# Fitting an antibody to a small bacterial regulator

A tryptophan sits at one side of this binding site, near a methionine on a short loop. Beyond them, helices present a mix of leucines and charged side chains. The target is a regulatory protein from Enterobacterales, and the binder is an antibody Fv with two chains, VH and VL.

Target: MMSNDSIINTTLIDMKFICERLGMTDKWIYKLIQDGRFPKPIKLGRSSKWKLSEVDQWLQDQIIASRGS

Starting design: VH: QVQLVQSGAEVKKPGASVKVSCKASGYTSTDYLEHWVRQAPGQGLEWMGTILYVLDIGNYAQKFQGRVSMTRDTSTSTVYMELSSLRYEDTAVYYCARQPLNAYFSLLNTPGKGMFYWGQGTLVTVSS VL: QSVLTQPASVSGSPGQSITISCTGTSSDDDDISLISWYQQHPGKAPKLMIYENSKRPSGVSSRFSGSKSGNTASLTISGLQAEDEADYYCFSFAISEGSVFGGGTKLTVL

Structure prediction before any mutation:
Amino acid sequence: MMSNDSIINTTLIDMKFICERLGMTDKWIYKLIQDGRFPKPIKLGRSSKWKLSEVDQWLQDQIIASRGS
Amino acid sequence: QVQLVQSGAEVKKPGASVKVSCKASGYTSTDYLEHWVRQAPGQGLEWMGTILYVLDIGNYAQKFQGRVSMTRDTSTSTVYMELSSLRYEDTAVYYCARQPLNAYFSLLNTPGKGMFYWGQGTLVTVSS
Amino acid sequence: QSVLTQPASVSGSPGQSITISCTGTSSDDDDISLISWYQQHPGKAPKLMIYENSKRPSGVSSRFSGSKSGNTASLTISGLQAEDEADYYCFSFAISEGSVFGGGTKLTVL
Repeated sequence: MMSNDSIINTTLIDMKFICERLGMTDKWIYKLIQDGRFPKPIKLGRSSKWKLSEVDQWLQDQIIASRGS
Repeated sequence: QVQLVQSGAEVKKPGASVKVSCKASGYTSTDYLEHWVRQAPGQGLEWMGTILYVLDIGNYAQKFQGRVSMTRDTSTSTVYMELSSLRYEDTAVYYCARQPLNAYFSLLNTPGKGMFYWGQGTLVTVSS
Repeated sequence: QSVLTQPASVSGSPGQSITISCTGTSSDDDDISLISWYQQHPGKAPKLMIYENSKRPSGVSSRFSGSKSGNTASLTISGLQAEDEADYYCFSFAISEGSVFGGGTKLTVL
């Protein structure tokens, strides 16, 4: 049986998932990647995937930085 | 209880700009999306754009691209929507609405994709 | 630009059930997968009734339910009451073009 942490660490997500959760278009996500401000994708053939854990960590880091801690 | 309070009604001439503010009372939070939605008299709701507060990044409807700007002021926890080159057709009630972005859990388990909190609306009248 | 099509009006009698549809364009290049529904009484700000296709926020009556099948979302109101008379809007995020509201549906309770 996989724990919730294990599921998060092994889960791959796509652009659709990211855009739906962040409320951003794919064009904005690609611009962030280009600017070095978003995790780079894992290329699986022609598709791009991300580790859920990396995107989750990225978002936590942005929230912390924005609070001025 | 979160309450969104918007700035007061405005009367503007064609060609001017308007800047409407939206501020939550009580909590200061950096984990939300703020949508701006307008409604012309007798018309439906029209999405104008969204600001991802934590990154200060706006995503605007194509109709408003180039005329709308959404910004934040972290010192006052306020979001602004500015609409430039106003026309008579921009006469409307302008709403801010917040969608929670909960980063305490994984994005897999975010609580919900909906505009849970709405401001009272700001009437902007464009007249000569 | 993505379009969400709703009927302009629906009507029902007290105690009946009614359904309001919300249909995306025939194009499937934007995924309409997370629909929310808003109720608006005259002169008031909209109120969230359904999010993520079928979930109700705290404080919303269980008489309101949502569903989605393929490219069509539905809001169902059972046990229709006079205070349900309002305008209803669906809302979706379109990945490549941003978010959109449906044109709205006026519900009349006869």

Every verdict on binding comes from a predicted interface: structures and outcomes alike are computed, not measured. Numbering is sequential along each chain. Each mutant is made from, and compared with, the best design so far, called the template.

## CDR-H2 and the CDR3 loops

What happens when two glycines become leucines, in VH G58L and VL G98L?

Prediction: The pair is expected to diminish binding. In the template, VH G58 grazes target W28 and VL G98 grazes target T25. Leucine may need more room or restrict the backbone, but the mutant has no reliable pose to check.

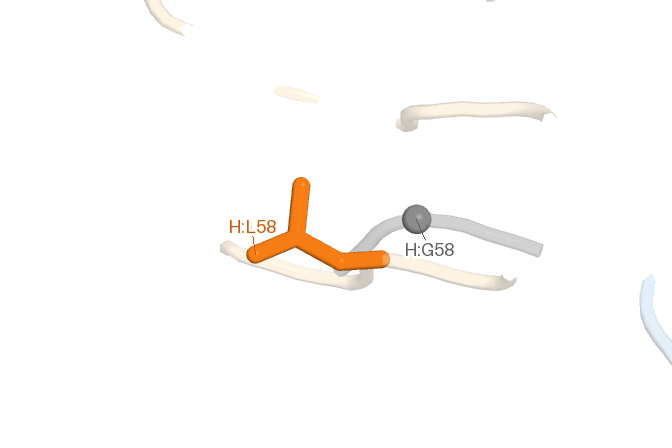
VH G58L has no target residue near enough to draw; close-ups show old side chains in gray, new ones in orange and target residues in blue. Each close-up shows one of several predicted models, with close polar atoms joined by dashes; only those that persist from model to model count as bonds in the text.

How does VH A103S fare with VL G98I?

Prediction: Computed affinity falls. VH A103, in CDR-H3, rests against target L59 and I63, and its backbone hydrogen-bonds to Q60. Serine brings a hydroxyl to that nonpolar patch while isoleucine enlarges CDR-L3. Their new contacts are uncertain.

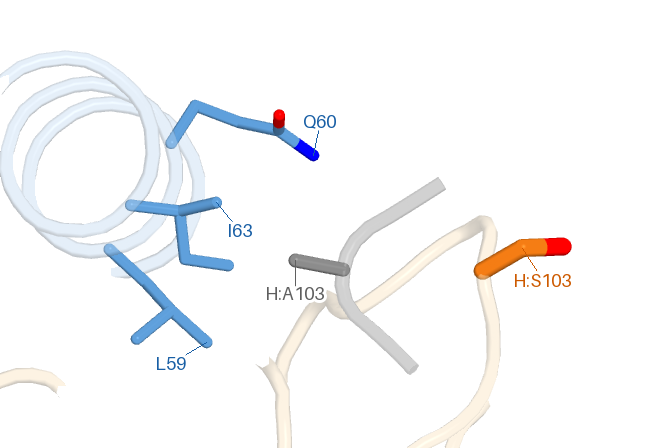
VH A103S, laid onto the template's pose, with target L59, Q60 and I63.

What about VH L55M, VH A103D and VL G98S?

Prediction: These are modelled to diminish binding. VH L55, in CDR-H2, lies against target W58 and Q62. Methionine is more flexible, and aspartate at VH 103 would put a charge beside hydrophobic residues. Either might be costly, though the complex cannot be placed confidently.

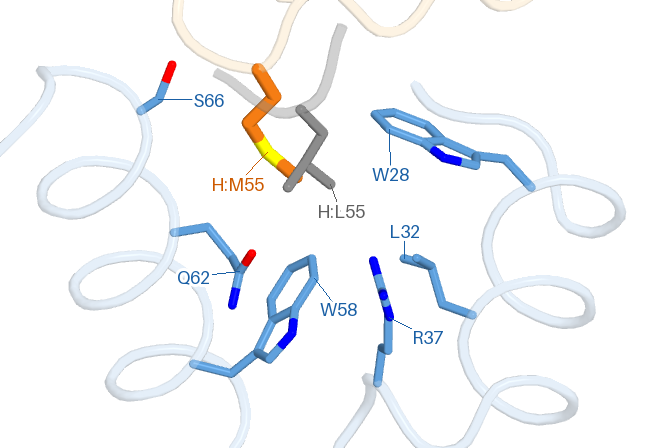
VH L55M among target W28, L32, R37, W58, Q62 and S66.

Does CDR-H2 take to larger side chains, VH L55Y and G58M?

Prediction: Expected affinity falls. Both add bulk near the target's tryptophans, W58 and W28. Crowding is plausible, but no dependable pose confirms it.

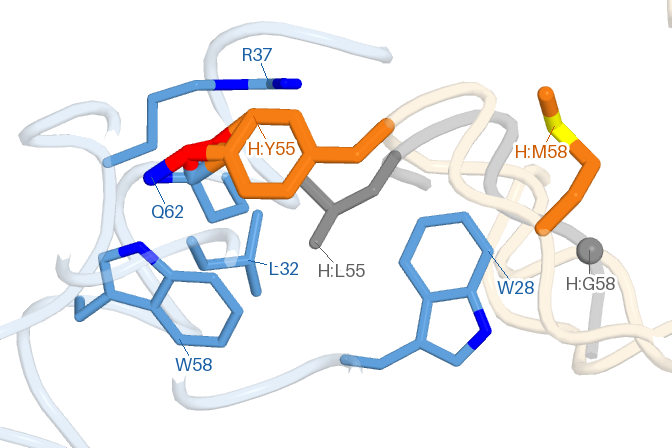
VH L55Y and G58M with target W28, L32, R37, W58 and Q62.

What follows from VH L101Y, VH S106T and VL S96V?

Prediction: Binding is predicted to diminish. VH L101 contacts target L59, while VH S106 touches I8 and hydrogen-bonds to D56. VL S96 skims target T25 through K27. Each replacement is larger, and without a settled pose none can be singled out.

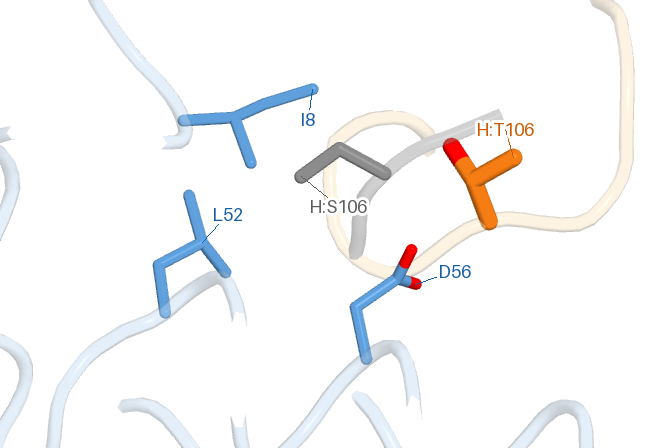
VH S106T beside target I8, L52 and D56.

How do two amides, VH A103N and VL I95Q, compare?

Prediction: Modelled affinity holds about level, and the template stays. VH N103 keeps target L59 but loses I63 and the backbone bond to Q60. VL I95 contacts target K16 and C19 and pairs backbones with D26, whereas glutamine concentrates its packing and hydrogen bonding on D26. The bond from framework VH R72 to target S66 also goes. The new D26 contacts may offset these losses.

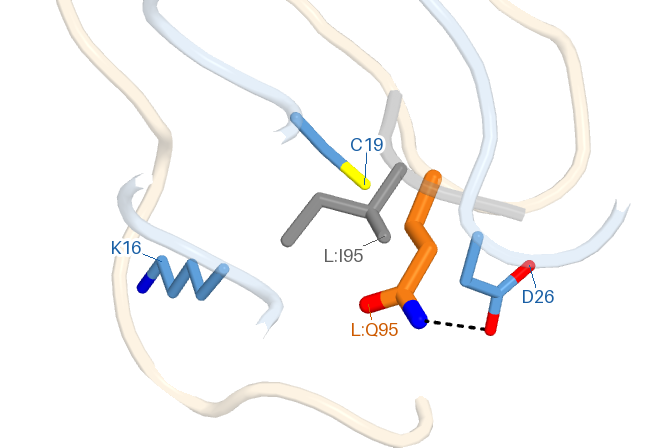
VL I95Q with target K16, C19 and D26.

## Around the target's short loop

What do VH N59I, VH T110E and VL D31Q do together?

Prediction: Computed affinity falls. VH N59 lies against target W28, while VH T110 and VL D31 just reach target R21 and K16, respectively. The mutant adds an acid near one basic residue and removes an acid near the other. Its pose is too uncertain to explain the result.

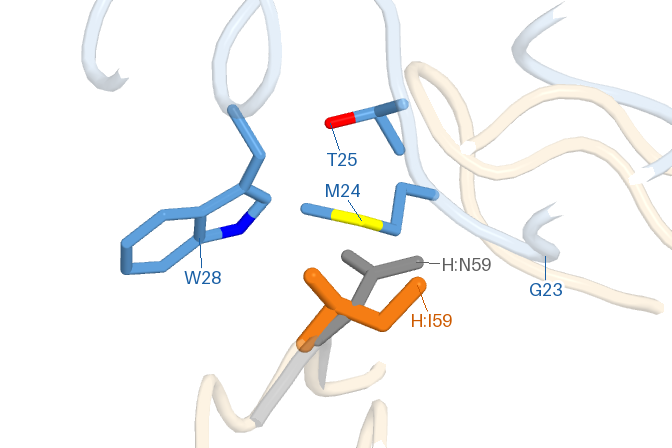
VH N59I, overlaid on the template's pose, with target G23, M24, T25 and W28.

Is there a place for new charges, VH T110K and VL F93E?

Prediction: They are expected to diminish binding. VL F93 covers target C19, E20, G23 and M24. Glutamate there would face the acidic E20, and lysine at VH 110 would approach the basic R21. Repulsion is a reasonable guess, although no firm pose emerges.

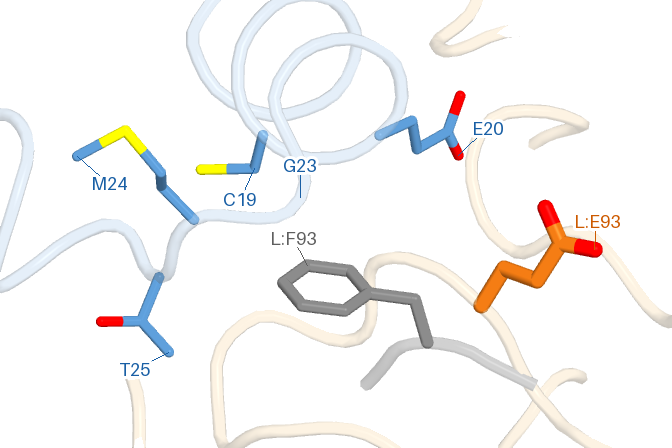
VL F93E, placed on the template's pose, with target C19, E20, G23, M24 and T25.

How about VH L52G, A103T and L107T?

Prediction: Modelled affinity falls steeply. VH L52 contacts target M24. VH L107 nestles against target R21, L22 and L59, with a backbone bond to D56. Replacing both leucines probably strips away hydrophobic packing, but the new arrangement is unresolved.

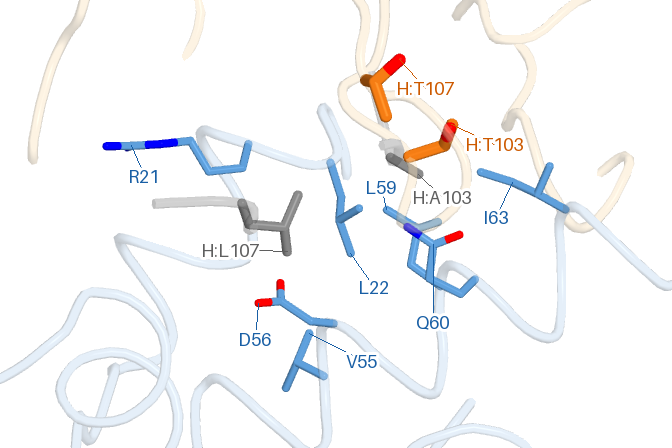
VH L107T and A103T, on the template's pose, with target R21, L22, D56, L59 and I63.

What comes of VH L33Q with N59S?

Prediction: Expected affinity is essentially unchanged, so neither is kept. In CDR-H1, glutamine trades leucine's packing against target L22 for a hydrogen bond to its backbone. VH S59 leaves target W28 and only brushes T25. CDR-H3 gains packing against target D56 and R21, perhaps balancing lost hydrogen bonds from VH S106 to D56 and VH R72 to S66.

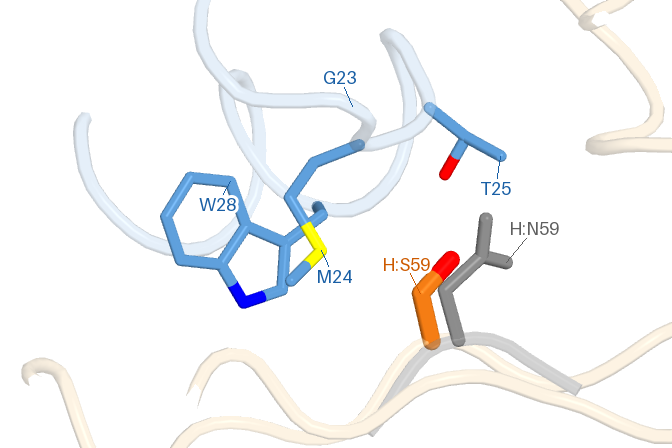
VH N59S near target G23, M24, T25 and W28.

## The two flanking helices

What if neighbouring CDR-H3 aromatics shrink, through VH Y104S and F105L?

Prediction: The pair is predicted to boost binding, and this mutant becomes the template. VH S104 gives up tyrosine's hydrogen bond to target R67 and grazes Q60. VH L105 lightly touches target D56 and Q60, where phenylalanine has no steady contact. Target S66 switches hydrogen-bond partners from VH R72 to T30. These modest changes do not clearly explain the gain.

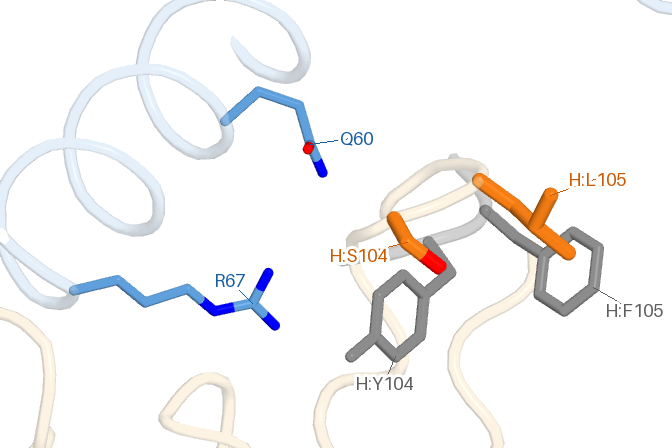
VH Y104S and F105L with target Q60 and R67.

Can leucine and phenylalanine trade places, as VL L34F and F93L?

Prediction: Computed affinity falls. VL F34, in CDR-L1, presses against target E20 and R21, which leucine only skims. VL L93 keeps target E20 and G23 but loses C19 and M24. That loss may outweigh the gains, which also include VH L107 reaching target V55.

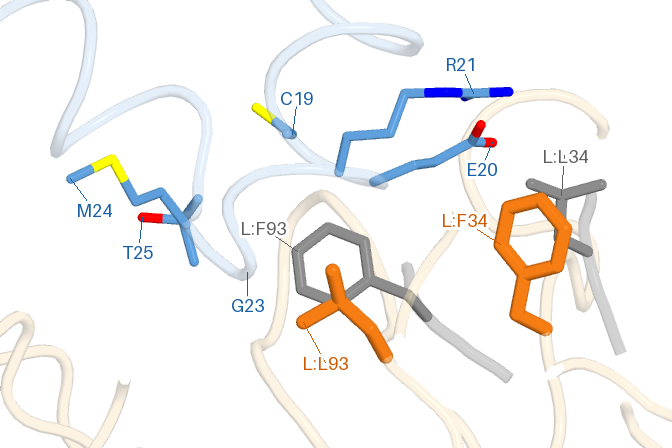
VL L34F and F93L with target C19, E20, R21, G23 and M24.

What is the effect of VH V54F with K113N?

Prediction: Modelled affinity rises, and both join the template. VH F54 keeps valine's contacts with target Q62 and I63 and extends to L59. VH K113 sits against the like-charged target R21, whereas neutral asparagine merely brushes E20. Fuller packing, reduced repulsion or both could account for the gain.

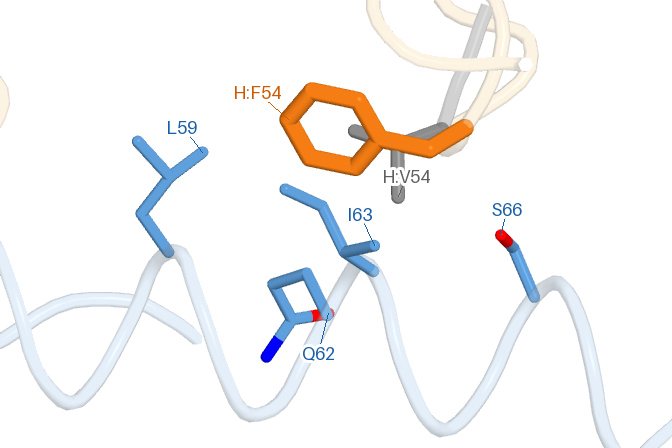
VH V54F with target L59, Q62, I63 and S66.

Where do VH L108R, VH M115G and VL F93L lead?

Prediction: The combination is expected to diminish binding. VH L108 lies against target F17 and L52; arginine leaves them for a salt bridge with D56 and contact with Q60. Neighbouring VH L107 loses its backbone bond to D56, and VL L93 again misses target C19 and M24. VH 115 has no steady contact either way. The salt bridge seems insufficient to repay these losses.

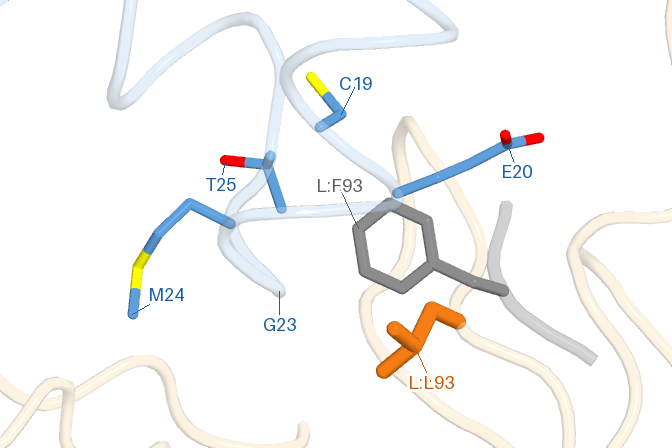
VL F93L beside target C19, E20, G23, M24 and T25.

## CDR-H1 and contacts across the site

How does the interface respond to VH D31Y, L33Y and S106N?

Prediction: Computed affinity falls sharply. In the template, VH D31 touches target I63 and forms a salt bridge with R67, VH L33 meets L22, and VH S106 bonds to D56. The mutant removes that charge and enlarges all three side chains, possibly crowding the interface. It has no trustworthy pose.

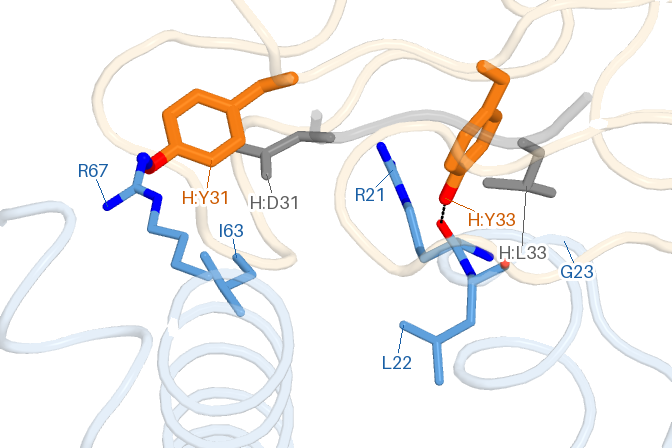
VH D31Y and L33Y with target R21, L22, G23, I63 and R67.

And VH T30V, VH L52D and VL S33N?

Prediction: These are modelled to diminish binding greatly. VH T30 hydrogen-bonds to target R67, and VL S33 to target E20. Both hydroxyls disappear, while aspartate puts a charge where VH L52 meets target M24. The pose is uncertain, but this second large loss involving VH 52 suggests that its hydrophobic contact matters.

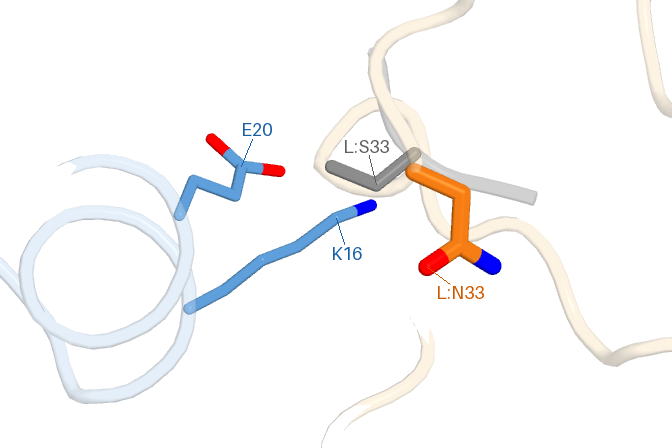
VL S33N, superimposed on the template's pose, with target K16 and E20.

Do the conservative substitutions VH T110S and VL S99N matter?

Prediction: Expected affinity falls. Without threonine's methyl group, VH 110 only grazes target R21 instead of resting against it. VL 99 has no steady contact before or after. Looser R21 packing may contribute, though contacts gained by VH L101 and VL I95 leave the explanation incomplete.

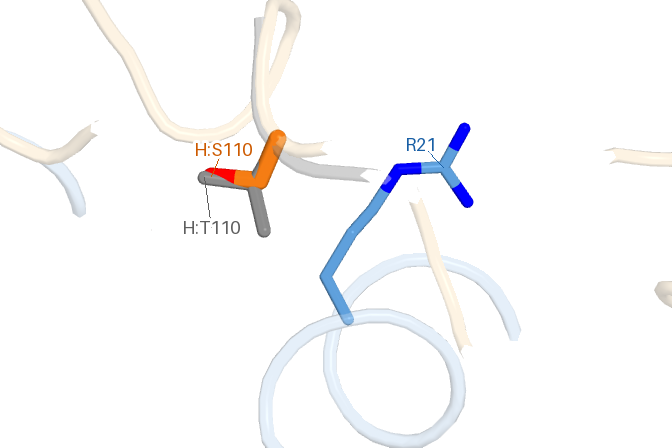
VH T110S next to target R21.

What happens with VH L33T, VH L55I and VL F93L?

Prediction: Together they are predicted to boost binding, and all three are kept. VH T33 both touches target L22 and hydrogen-bonds to its backbone, combining what leucine and glutamine do separately. VH I55 keeps target W58 and exchanges Q62 for W28. VL L93 holds target C19 and E20 but releases G23 and M24, which VH T50 now engages, while VH L52 gains W28. Since F93L also appears in two mutants with lower predicted affinity, the VH changes may be compensating for it.

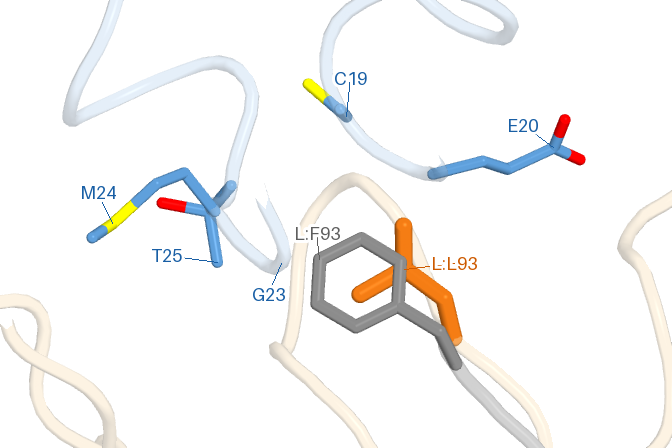
VL F93L with target C19, E20, G23, M24 and T25.

## The whole interface

This last mutant is the best design overall, carrying VH L33T, V54F, L55I, Y104S, F105L and K113N, plus VL F93L. Its predicted binding is far better than the starting design's, and its interface is modelled with moderate confidence.

Final design: VH: QVQLVQSGAEVKKPGASVKVSCKASGYTSTDYTEHWVRQAPGQGLEWMGTILYFIDIGNYAQKFQGRVSMTRDTSTSTVYMELSSLRYEDTAVYYCARQPLNASLSLLNTPGNGMFYWGQGTLVTVSS VL: QSVLTQPASVSGSPGQSITISCTGTSSDDDDISLISWYQQHPGKAPKLMIYENSKRPSGVSSRFSGSKSGNTASLTISGLQAEDEADYYCFSLAISEGSVFGGGTKLTVL

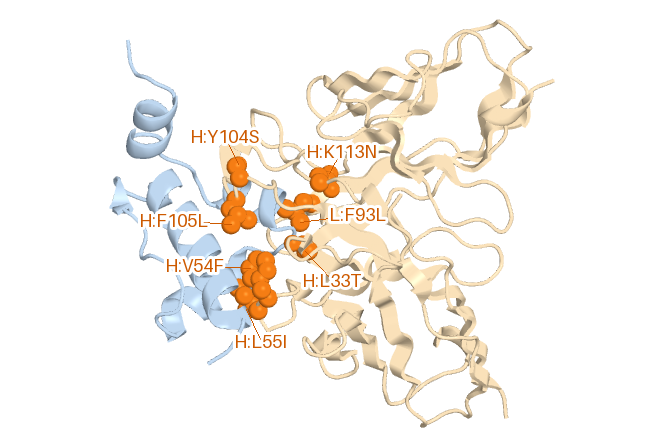
The final complex, with the target in pale blue, the binder in pale orange and side chains that differ from the start as orange spheres.

Every mutant combines substitutions, so preferences at single positions are inferences. The predictions favor a hydrophobic CDR-H2: leucine at VH 52 against target M24 and W28, phenylalanine at VH 54 against L59, Q62 and I63, and a branched aliphatic residue at VH 55 against both tryptophans. In CDR-H3 they favor leucines at VH 107 and 108 around target F17, with smaller, nonaromatic residues at VH 104 and 105. Nonpolar VL 93 and 95 cover the area around target C19.

Compact polar side chains suit the surrounding positions: VH T33 at the backbone of target L22, VH S106 at D56 and VH T110 against R21. That arginine also forms a salt bridge with VL E52, and the favored design has a neutral residue at nearby VH 113.

The predictions disfavor combinations that put bulky residues in place of VH G58 or VL G98, shrink VH L52 or L107, or introduce charge at the hydrophobic contacts made by VH 52, VH 108 and VL 93.